# Editing a nanobody against a DUF4783 protein

The surface this nanobody was modelled to cover consists mostly of β-strands, with aromatic and aliphatic side chains lying among polar and charged ones. It belongs to a DUF4783 domain-containing protein from Bacteroidota.

Target sequence: MKTRLIISTIIISFSISLHAQDSDQVMSQIKAAIKSMNASALASHFSDRIDLETPGIDGSYSKNQAEVIINDFFKKEPLKSFTINHQGSSNDGSKYMIGTYINKSDKEYRVYILIKISGDNFKINQLQFEED

Starting nanobody: QVQLVESGGGLVRTGGSLRLSCAASGSISKNYVTKWYRQAPGLQREWIATILGKNLTMYASSVEGRFTGSRENEETVYLYLNNLEPEDTAVYYCEVTFLKTGERYWGQGTQVTVSS

This is the structural model for those sequences.
């Protein structure tokens, strides 16, 4: 008697929470990676090809190439503060975040992050640090 | 005071093209997100495009591949409507969100009518 009730409850519980948690968690992890200037953590969210813009660099790169570029940016532009000013989504599940990156020399960058679903995962498809 | 003006709507035949514009004036900030919506008679307003920064765009599946958005300059965003169908008939609106303040503004809308 008791065993049959437990099985039914467990199955229902697992299916409901999957998608909302994944997107909010990924977006939080991306924000944390930038706040910590952790190029490896940030790059773990990159799609296999990513459109990337930093000062003097604008193109389509592999995940590994983009990680090198972002690490160099963090070294040259050490963080003073990073905040998310705006975020949103579309009906197709795409997400975006727009933030402000201020370096220790008070130079301000507008950060654009476009996140698309790929299978069961959200991946960064476009990342841009635009000088303000 | 910020003012938004949509323009470029009109009457076109099926398969035709239009260029809509959303011009934002009177702002001290050039950092904003533009979203395009449309509302057909008797329906709810539908999101169709988001233009982020210089080159970043997102589209609803109903218009992807046919509509293209771009930022012309600090004050103007375009939406190119190609291969128009009668189902695209609607009033088209732009919404601008300023990034520093979070303030949102709507235009008055521009009518697009697609005849067969």
């Amino acid at each position: 008697m008791k065993t049959r009730l437990i099985i039914s409850t467990i199955i229902i519980s697992f299916s409901i929470s999957l998608h909302a948690q994944d997107s909010d968690q990924v977006m939080s992890q991306i924000k944390a990676a930038i706040k910590s200037m952790n190029a490896s953590a940030l790059a773990s969210h990159f799609s296999d090809r990513i459109d990337l813009e930093t000062p003097g660099i604008d193109g389509s790169y592999s995940k590994n190439q983009a990680e090198v570029i972002i690490n160099d940016f963090f070294k040259k532009e050490p963080l003073k503060s990073f905040t998310i000013n705006h975020q949103g989504s579309s009906n197709d599940g795409s997400k975006y975040m727009i933030g402000t990156y201020i370096n220790k020399s008070d130079k301000e960058y507008r950060v654009y992050i476009l996140i698309k679903i790929s299978g069961d995962n959200f991946k960064i498809n476009q990342l841009q640090f635009e000088e303000d | 005071q910020v003012q938004l003006v949509e323009s470029g709507g009109g009457l076109v035949r099926t398969g035709g093209s239009l260029r809509l514009s959303c011009a934002a004036s009177g702002s001290i900030s050039k950092n904003y997100v533009t979203k395009w919506y449309r509302q057909a008679p008797g329906l709810q307003r539908e999101w169709i495009a988001t233009i982020l920064g210089k080159n970043l765009t997102m589209y609803a599946s109903s218009v992807e591949g046919r509509f293209t958005g771009s930022r012309e300059n600090e004050e103007t965003v375009y939406l190119y409507l190609n291969n128009l169908e009668p189902e695209d008939t609607a009033v088209y609106y732009c919404e601008v969100t300023f990034l520093k303040t979070g303030e949102r503004y709507w235009g008055q809308g521009t009518q697009v009518t697609v005849s067969s």

Every structure, gain, loss and tie described here was computed, not measured. Each candidate was made from the best design so far, the incumbent. Edited residues belong to the binder and their contact partners to the target. Numbering is sequential along each chain, with no antibody scheme.

## L52D + M58H

Two hydrophobic CDR2 residues, Leu52 and Met58, became aspartate and histidine. The starting design had no reliable pose, so their contacts were unknown. The pair was predicted to weaken binding. This candidate also lacked a dependable pose, leaving the loss unexplained.

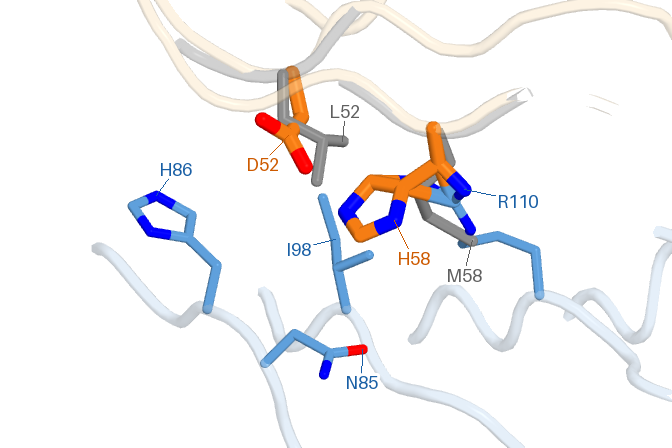
L52D + M58H near target Asn85, His86, Ile98 and Arg110, with the old binder laid onto the new pose (old side chains gray, new orange, target blue). Each close-up shows one of several predicted models, with close polar atoms joined by dashes; only those that persist from model to model count as bonds in the text.

## L52W + K54N + T57V

These CDR2 edits enlarged Leu52, neutralized Lys54 and removed the hydroxyl of Thr57. By the model, the result was less likely to bind than the start, and its placement remained uncertain.

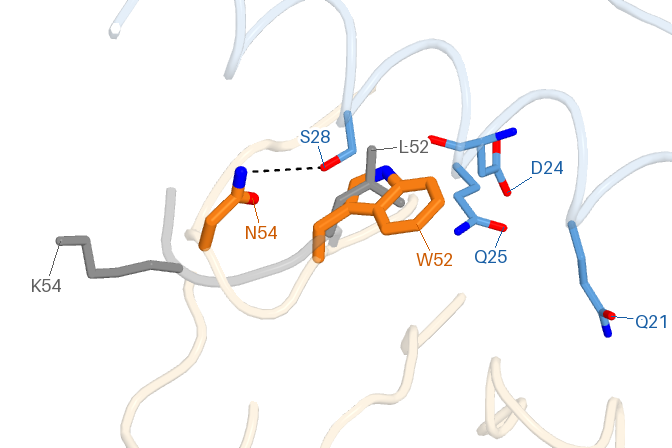
L52W + K54N near target Gln21, Asp24, Gln25 and Ser28, with the old binder laid onto the new pose.

## V33Y + L52V

Val33 in CDR1 grew into tyrosine while Leu52 shrank to valine. Predicted binding weakened, with no trustworthy contacts to show why.

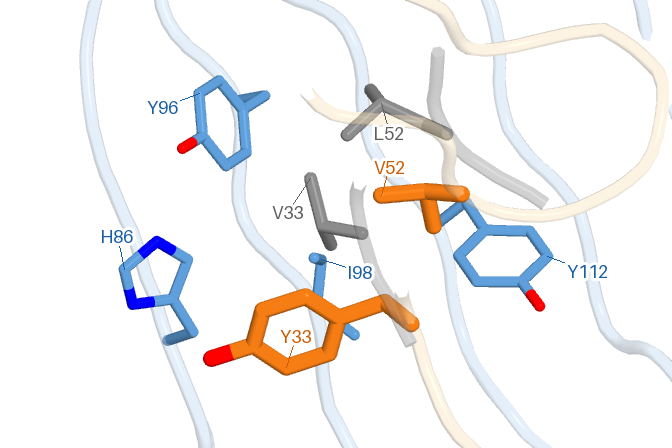
V33Y + L52V with target His86, Tyr96, Ile98 and Tyr112.

## G53S + T57P

Serine replaced Gly53 and proline replaced Thr57, both restricting backbone freedom in CDR2. The model rated this candidate less likely to bind and could not place it reliably.

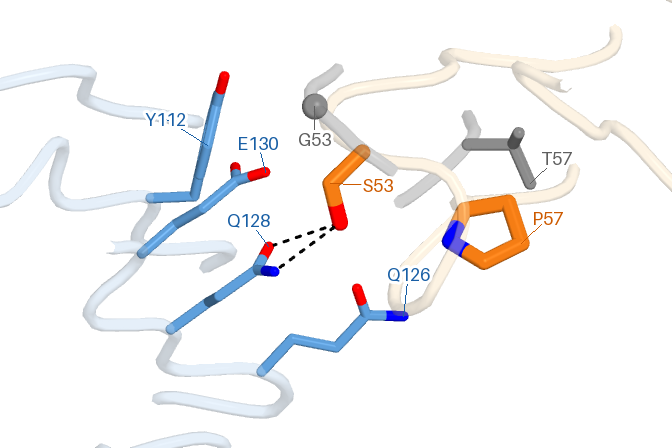
G53S + T57P with target Tyr112, Gln126, Gln128 and Glu130.

## K35R + L56P

Lys35 in CDR1 kept its charge as arginine, and Leu56 in CDR2 became proline. The edits were predicted to weaken binding, again without a settled pose.

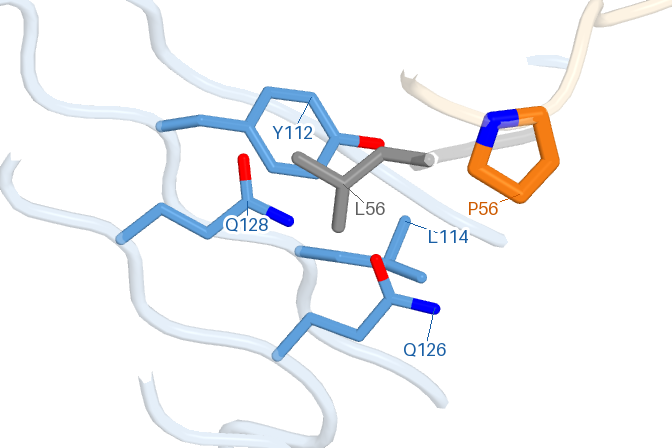
L56P with target Tyr112, Leu114, Gln126 and Gln128.

## Y32E + N55K

Tyr32 in CDR1 became acidic and Asn55 in CDR2 became basic. This candidate was far more likely to bind, by the model, and became the incumbent.

A credible pose emerged. Glu32 formed a salt bridge with target Arg110 and a hydrogen bond to Tyr112, while Lys55 paired with target Asp58. Matching charges on separate loops may have fixed the binder's orientation, though neither edit was tested alone.

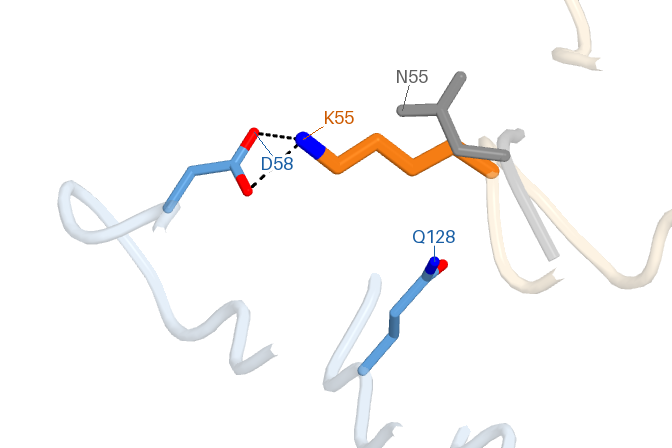
N55K with target Asp58 and Gln128.

## L52M + G53V + L99F

Leu52, resting on target Tyr96, became methionine. Gly53, grazing Tyr112 and Glu130, became valine. In CDR3, Leu99, against His86 and Ile98, became phenylalanine. Predicted binding weakened sharply.

Met52 added Ile98 and Tyr112, Val53 met Tyr112, and Phe99 added Asn85 and Arg110. However, the binder's framework Arg71 lost its salt bridge to Glu130, and its Leu56 and Met58 lost some packing. The added bulk may have displaced the binder.

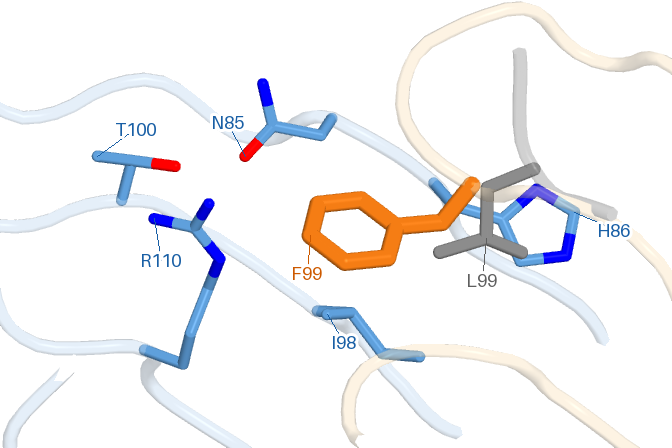
L99F with target Asn85, His86, Ile98 and Arg110.

## L56D + T57K

Aspartate replaced Leu56, which nestled among target Tyr112, Ile113, Leu114, Gln126 and Gln128. Lysine replaced Thr57, which made a backbone hydrogen bond to Gln126. The pair was predicted to weaken binding greatly, and no reliable pose survived. Putting a charge against a partly hydrophobic patch was a plausible cause, although Lys57 may have contributed.

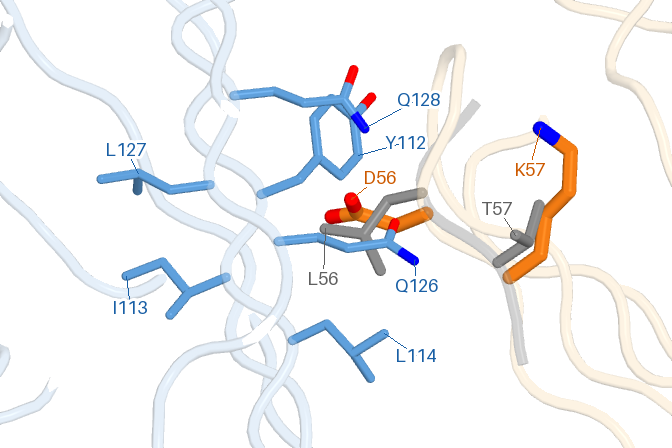
L56D + T57K with target Tyr112, Leu114, Gln126 and Gln128.

## L56I + M58I

Isoleucine replaced both Leu56, in that same patch, and Met58, which lay against target Ser90, Ser94 and Leu114. Predicted binding was essentially unchanged, and the incumbent stayed. Ile56 retained Tyr112, Leu114 and Gln126, and Ile58 retained Ser90 and Leu114, suggesting that similarly sized hydrophobic residues could do the same job.

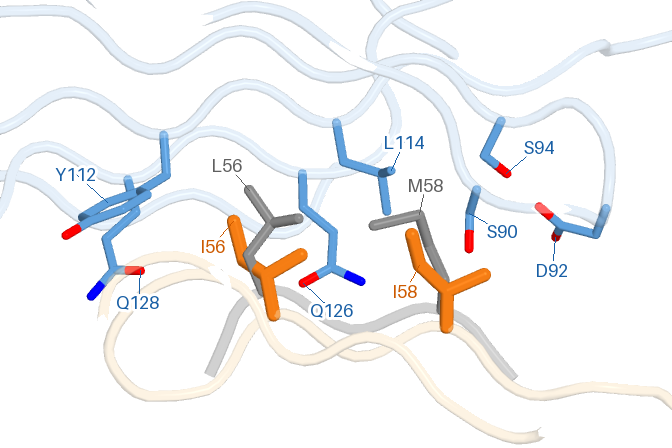
L56I + M58I with target Ser90, Tyr112, Leu114 and Gln126.

## G53I + L56Y + M58R

Gly53, skimming target Tyr112, became isoleucine, while Leu56 and Met58, both on Leu114, became tyrosine and arginine. The model found this candidate less likely to bind.

Ile53 took up Tyr112, Leu114 and Gln126, and Tyr56 hydrogen-bonded to Ser94. Arg58 paired with Asp92 but sat near the like-charged target Lys116, and binder Arg71 lost Glu130. Crowding and repulsion may have outweighed the new bonds.

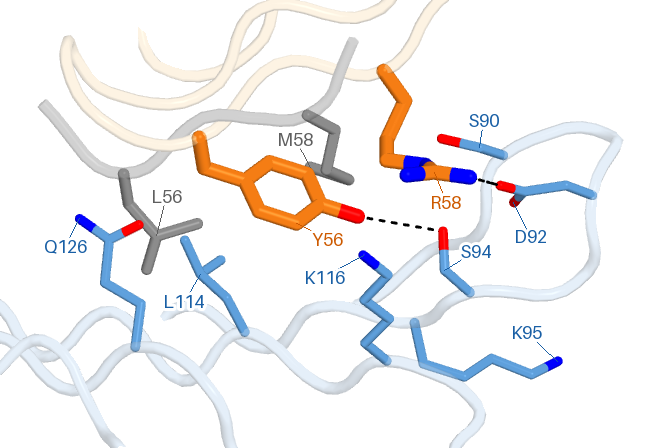
L56Y + M58R with target Asp92, Ser94, Leu114 and Lys116.

## K30R + T97Y

Lys30 in CDR1, salt-bridged to target Asp132, became arginine. Thr97 in CDR3, which had no lasting contact, became tyrosine. The pair was predicted to strengthen binding and was carried forward.

Arg30 bridged both Glu130 and Asp132, despite approaching target Arg110, and Tyr97 lay against His86 and hydrogen-bonded to it. Binder Leu99 shifted from Ile98 to Asn85 and Arg110. Arginine's broader charged group, tyrosine's longer reach, or both could explain the gain.

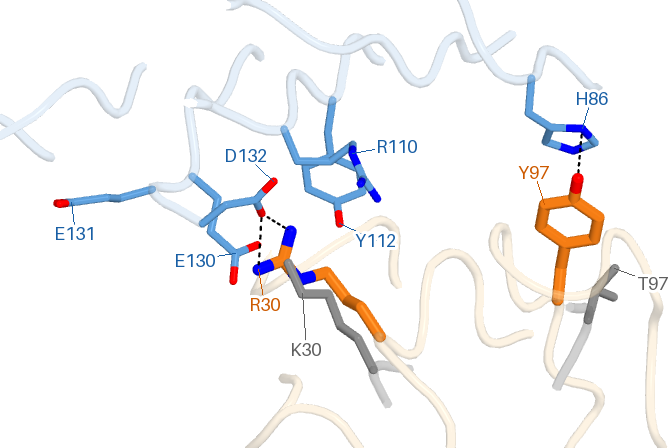
K30R + T97Y with target His86, Arg110, Glu130 and Asp132.

## T50R + G53A + L99I

Thr50, brushing target Ser90, became arginine, and Gly53, brushing Tyr112 and Gln128, became alanine. Isoleucine replaced Leu99 against Asn85 and Arg110. By the model, binding became far less likely. The pose turned uncertain, so contacts offered no explanation, though arginine may have been too large for its site.

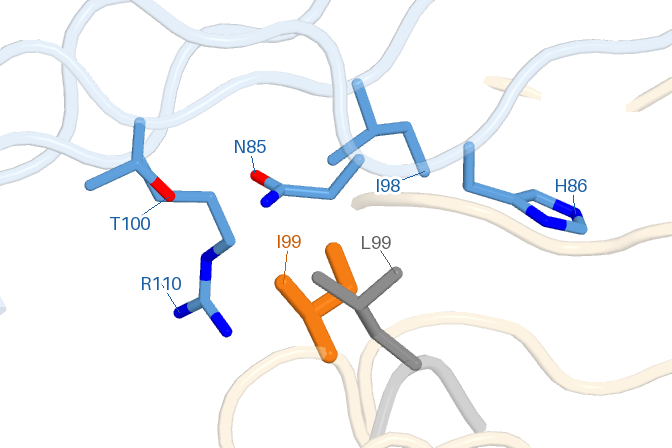
L99I with target Asn85, His86, Ile98 and Arg110.

## G53L + K55H + Y97Q

Leucine replaced Gly53 beside target Tyr112, histidine replaced Lys55, by now paired with Glu53 and Asp58, and glutamine replaced Tyr97 on His86. Predicted binding fell steeply, and the binder could no longer be placed with confidence. The lost charge, lost ring and added bulk were all possible causes.

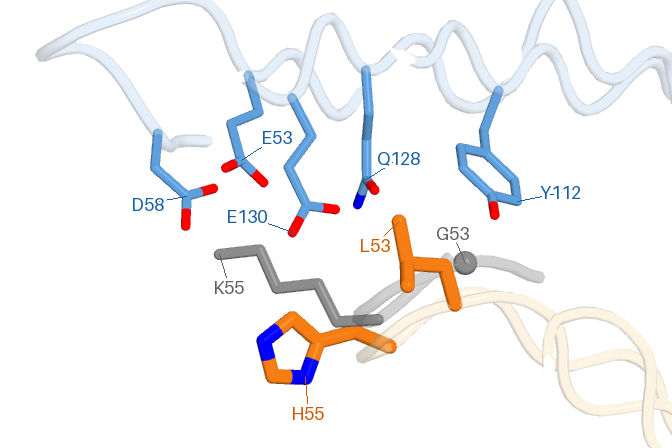
G53L + K55H with target Glu53, Asp58, Tyr112 and Gln128.

## L52W + G53A + T57S

Tryptophan replaced Leu52, which sat on target Tyr96, Ile98, Tyr112 and Leu114. Neighboring Gly53 became alanine, and Thr57, bonded to Gln126, became serine. Together they were predicted to weaken binding severely.

Trp52 added Ile113 and Ala53 pressed on Tyr112, but Ser57 lost the backbone hydrogen bond, and binder Leu56, Met58 and Leu99 each shed packing. A bulkier CDR2 may have pried those residues away.

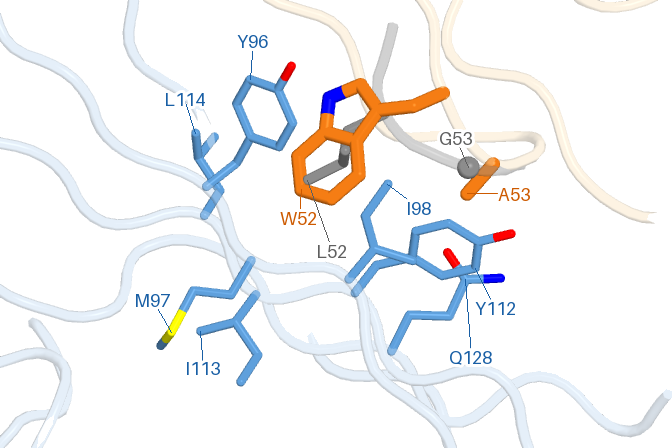
L52W + G53A with target Tyr96, Ile98, Tyr112 and Leu114.

## R30F + L56Y

Aromatic residues replaced Arg30, paired with target Glu130 and Asp132, and Leu56, then against Tyr112, Gln126, Leu127 and Gln128. The candidate was less likely to bind, by the model. Phe30 found no stable partner, and Tyr56 kept only the glutamines. The missing salt bridges and poorer fit could each have mattered.

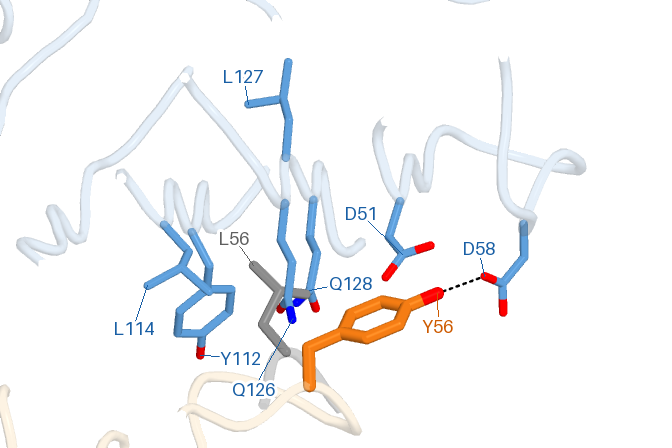
L56Y with target Tyr112, Gln126, Leu127 and Gln128.

## L56I + M58I + E103R

Isoleucines replaced Leu56, on the target's Tyr112 patch, and Met58, on Ser94 and Leu114. Glu103 in CDR3, without a steady partner, became arginine. The model predicted stronger binding, and all three edits were kept.

Ile56 touched Tyr112, Leu114 and Gln126, while Ile58 touched Ser90, Asp92 and Leu114. The isoleucines had been neutral in an earlier incumbent, which points to E103R or the changed background. Arg103 made no lasting contact, so the contacts left the gain unexplained.

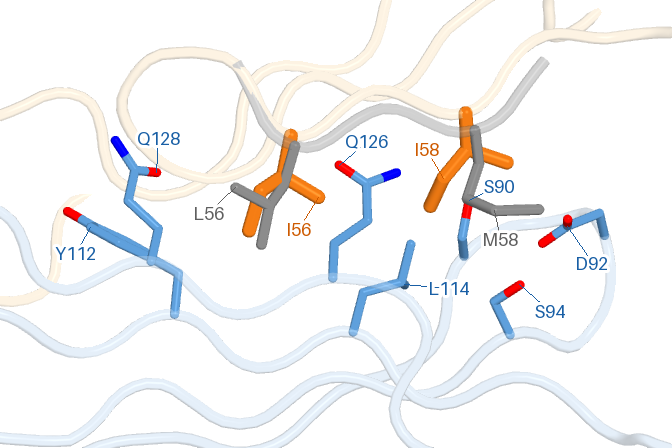
L56I + M58I with target Ser90, Asp92, Tyr112 and Leu114.

## The resulting design

The best design carried K30R + Y32E + N55K + L56I + M58I + T97Y + E103R. By the model it was far more likely to bind than the start, with moderate confidence in its interface.

Final sequence: QVQLVESGGGLVRTGGSLRLSCAASGSISRNEVTKWYRQAPGLQREWIATILGKKITIYASSVEGRFTGSRENEETVYLYLNNLEPEDTAVYYCEVYFLKTGRRYWGQGTQVTVSS

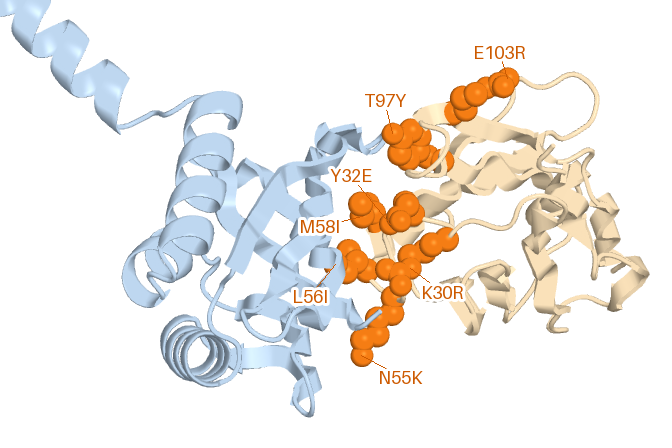
The final complex, with the target pale blue, the binder pale orange and side chains that differ from the start as orange spheres.

## What this target wants

The predictions favored matched charges around a hydrophobic center. The binder's acidic Glu32 met target Arg110, while its basic Lys54 and Lys55 met Glu53 and Asp58, and its Arg30 and Arg71 met Glu130.

Medium aliphatic side chains at binder positions 52, 56 and 58 suited the target's Tyr96, Ile98, Tyr112 and Leu114 surface. In CDR3, the favored design placed tyrosine at 97 against target His86 and leucine at 99 against Asn85 and Arg110. Binder Lys35, Trp47 and Thr50 covered the target stretch from Ser89 to Asp92.

The predictions disfavored every candidate that replaced binder Leu52 or Gly53, or put aspartate, proline or tyrosine at 56, although those edits always came with others. Extra bulk in CDR2 looked best avoided, since its new contacts repeatedly came with losses elsewhere.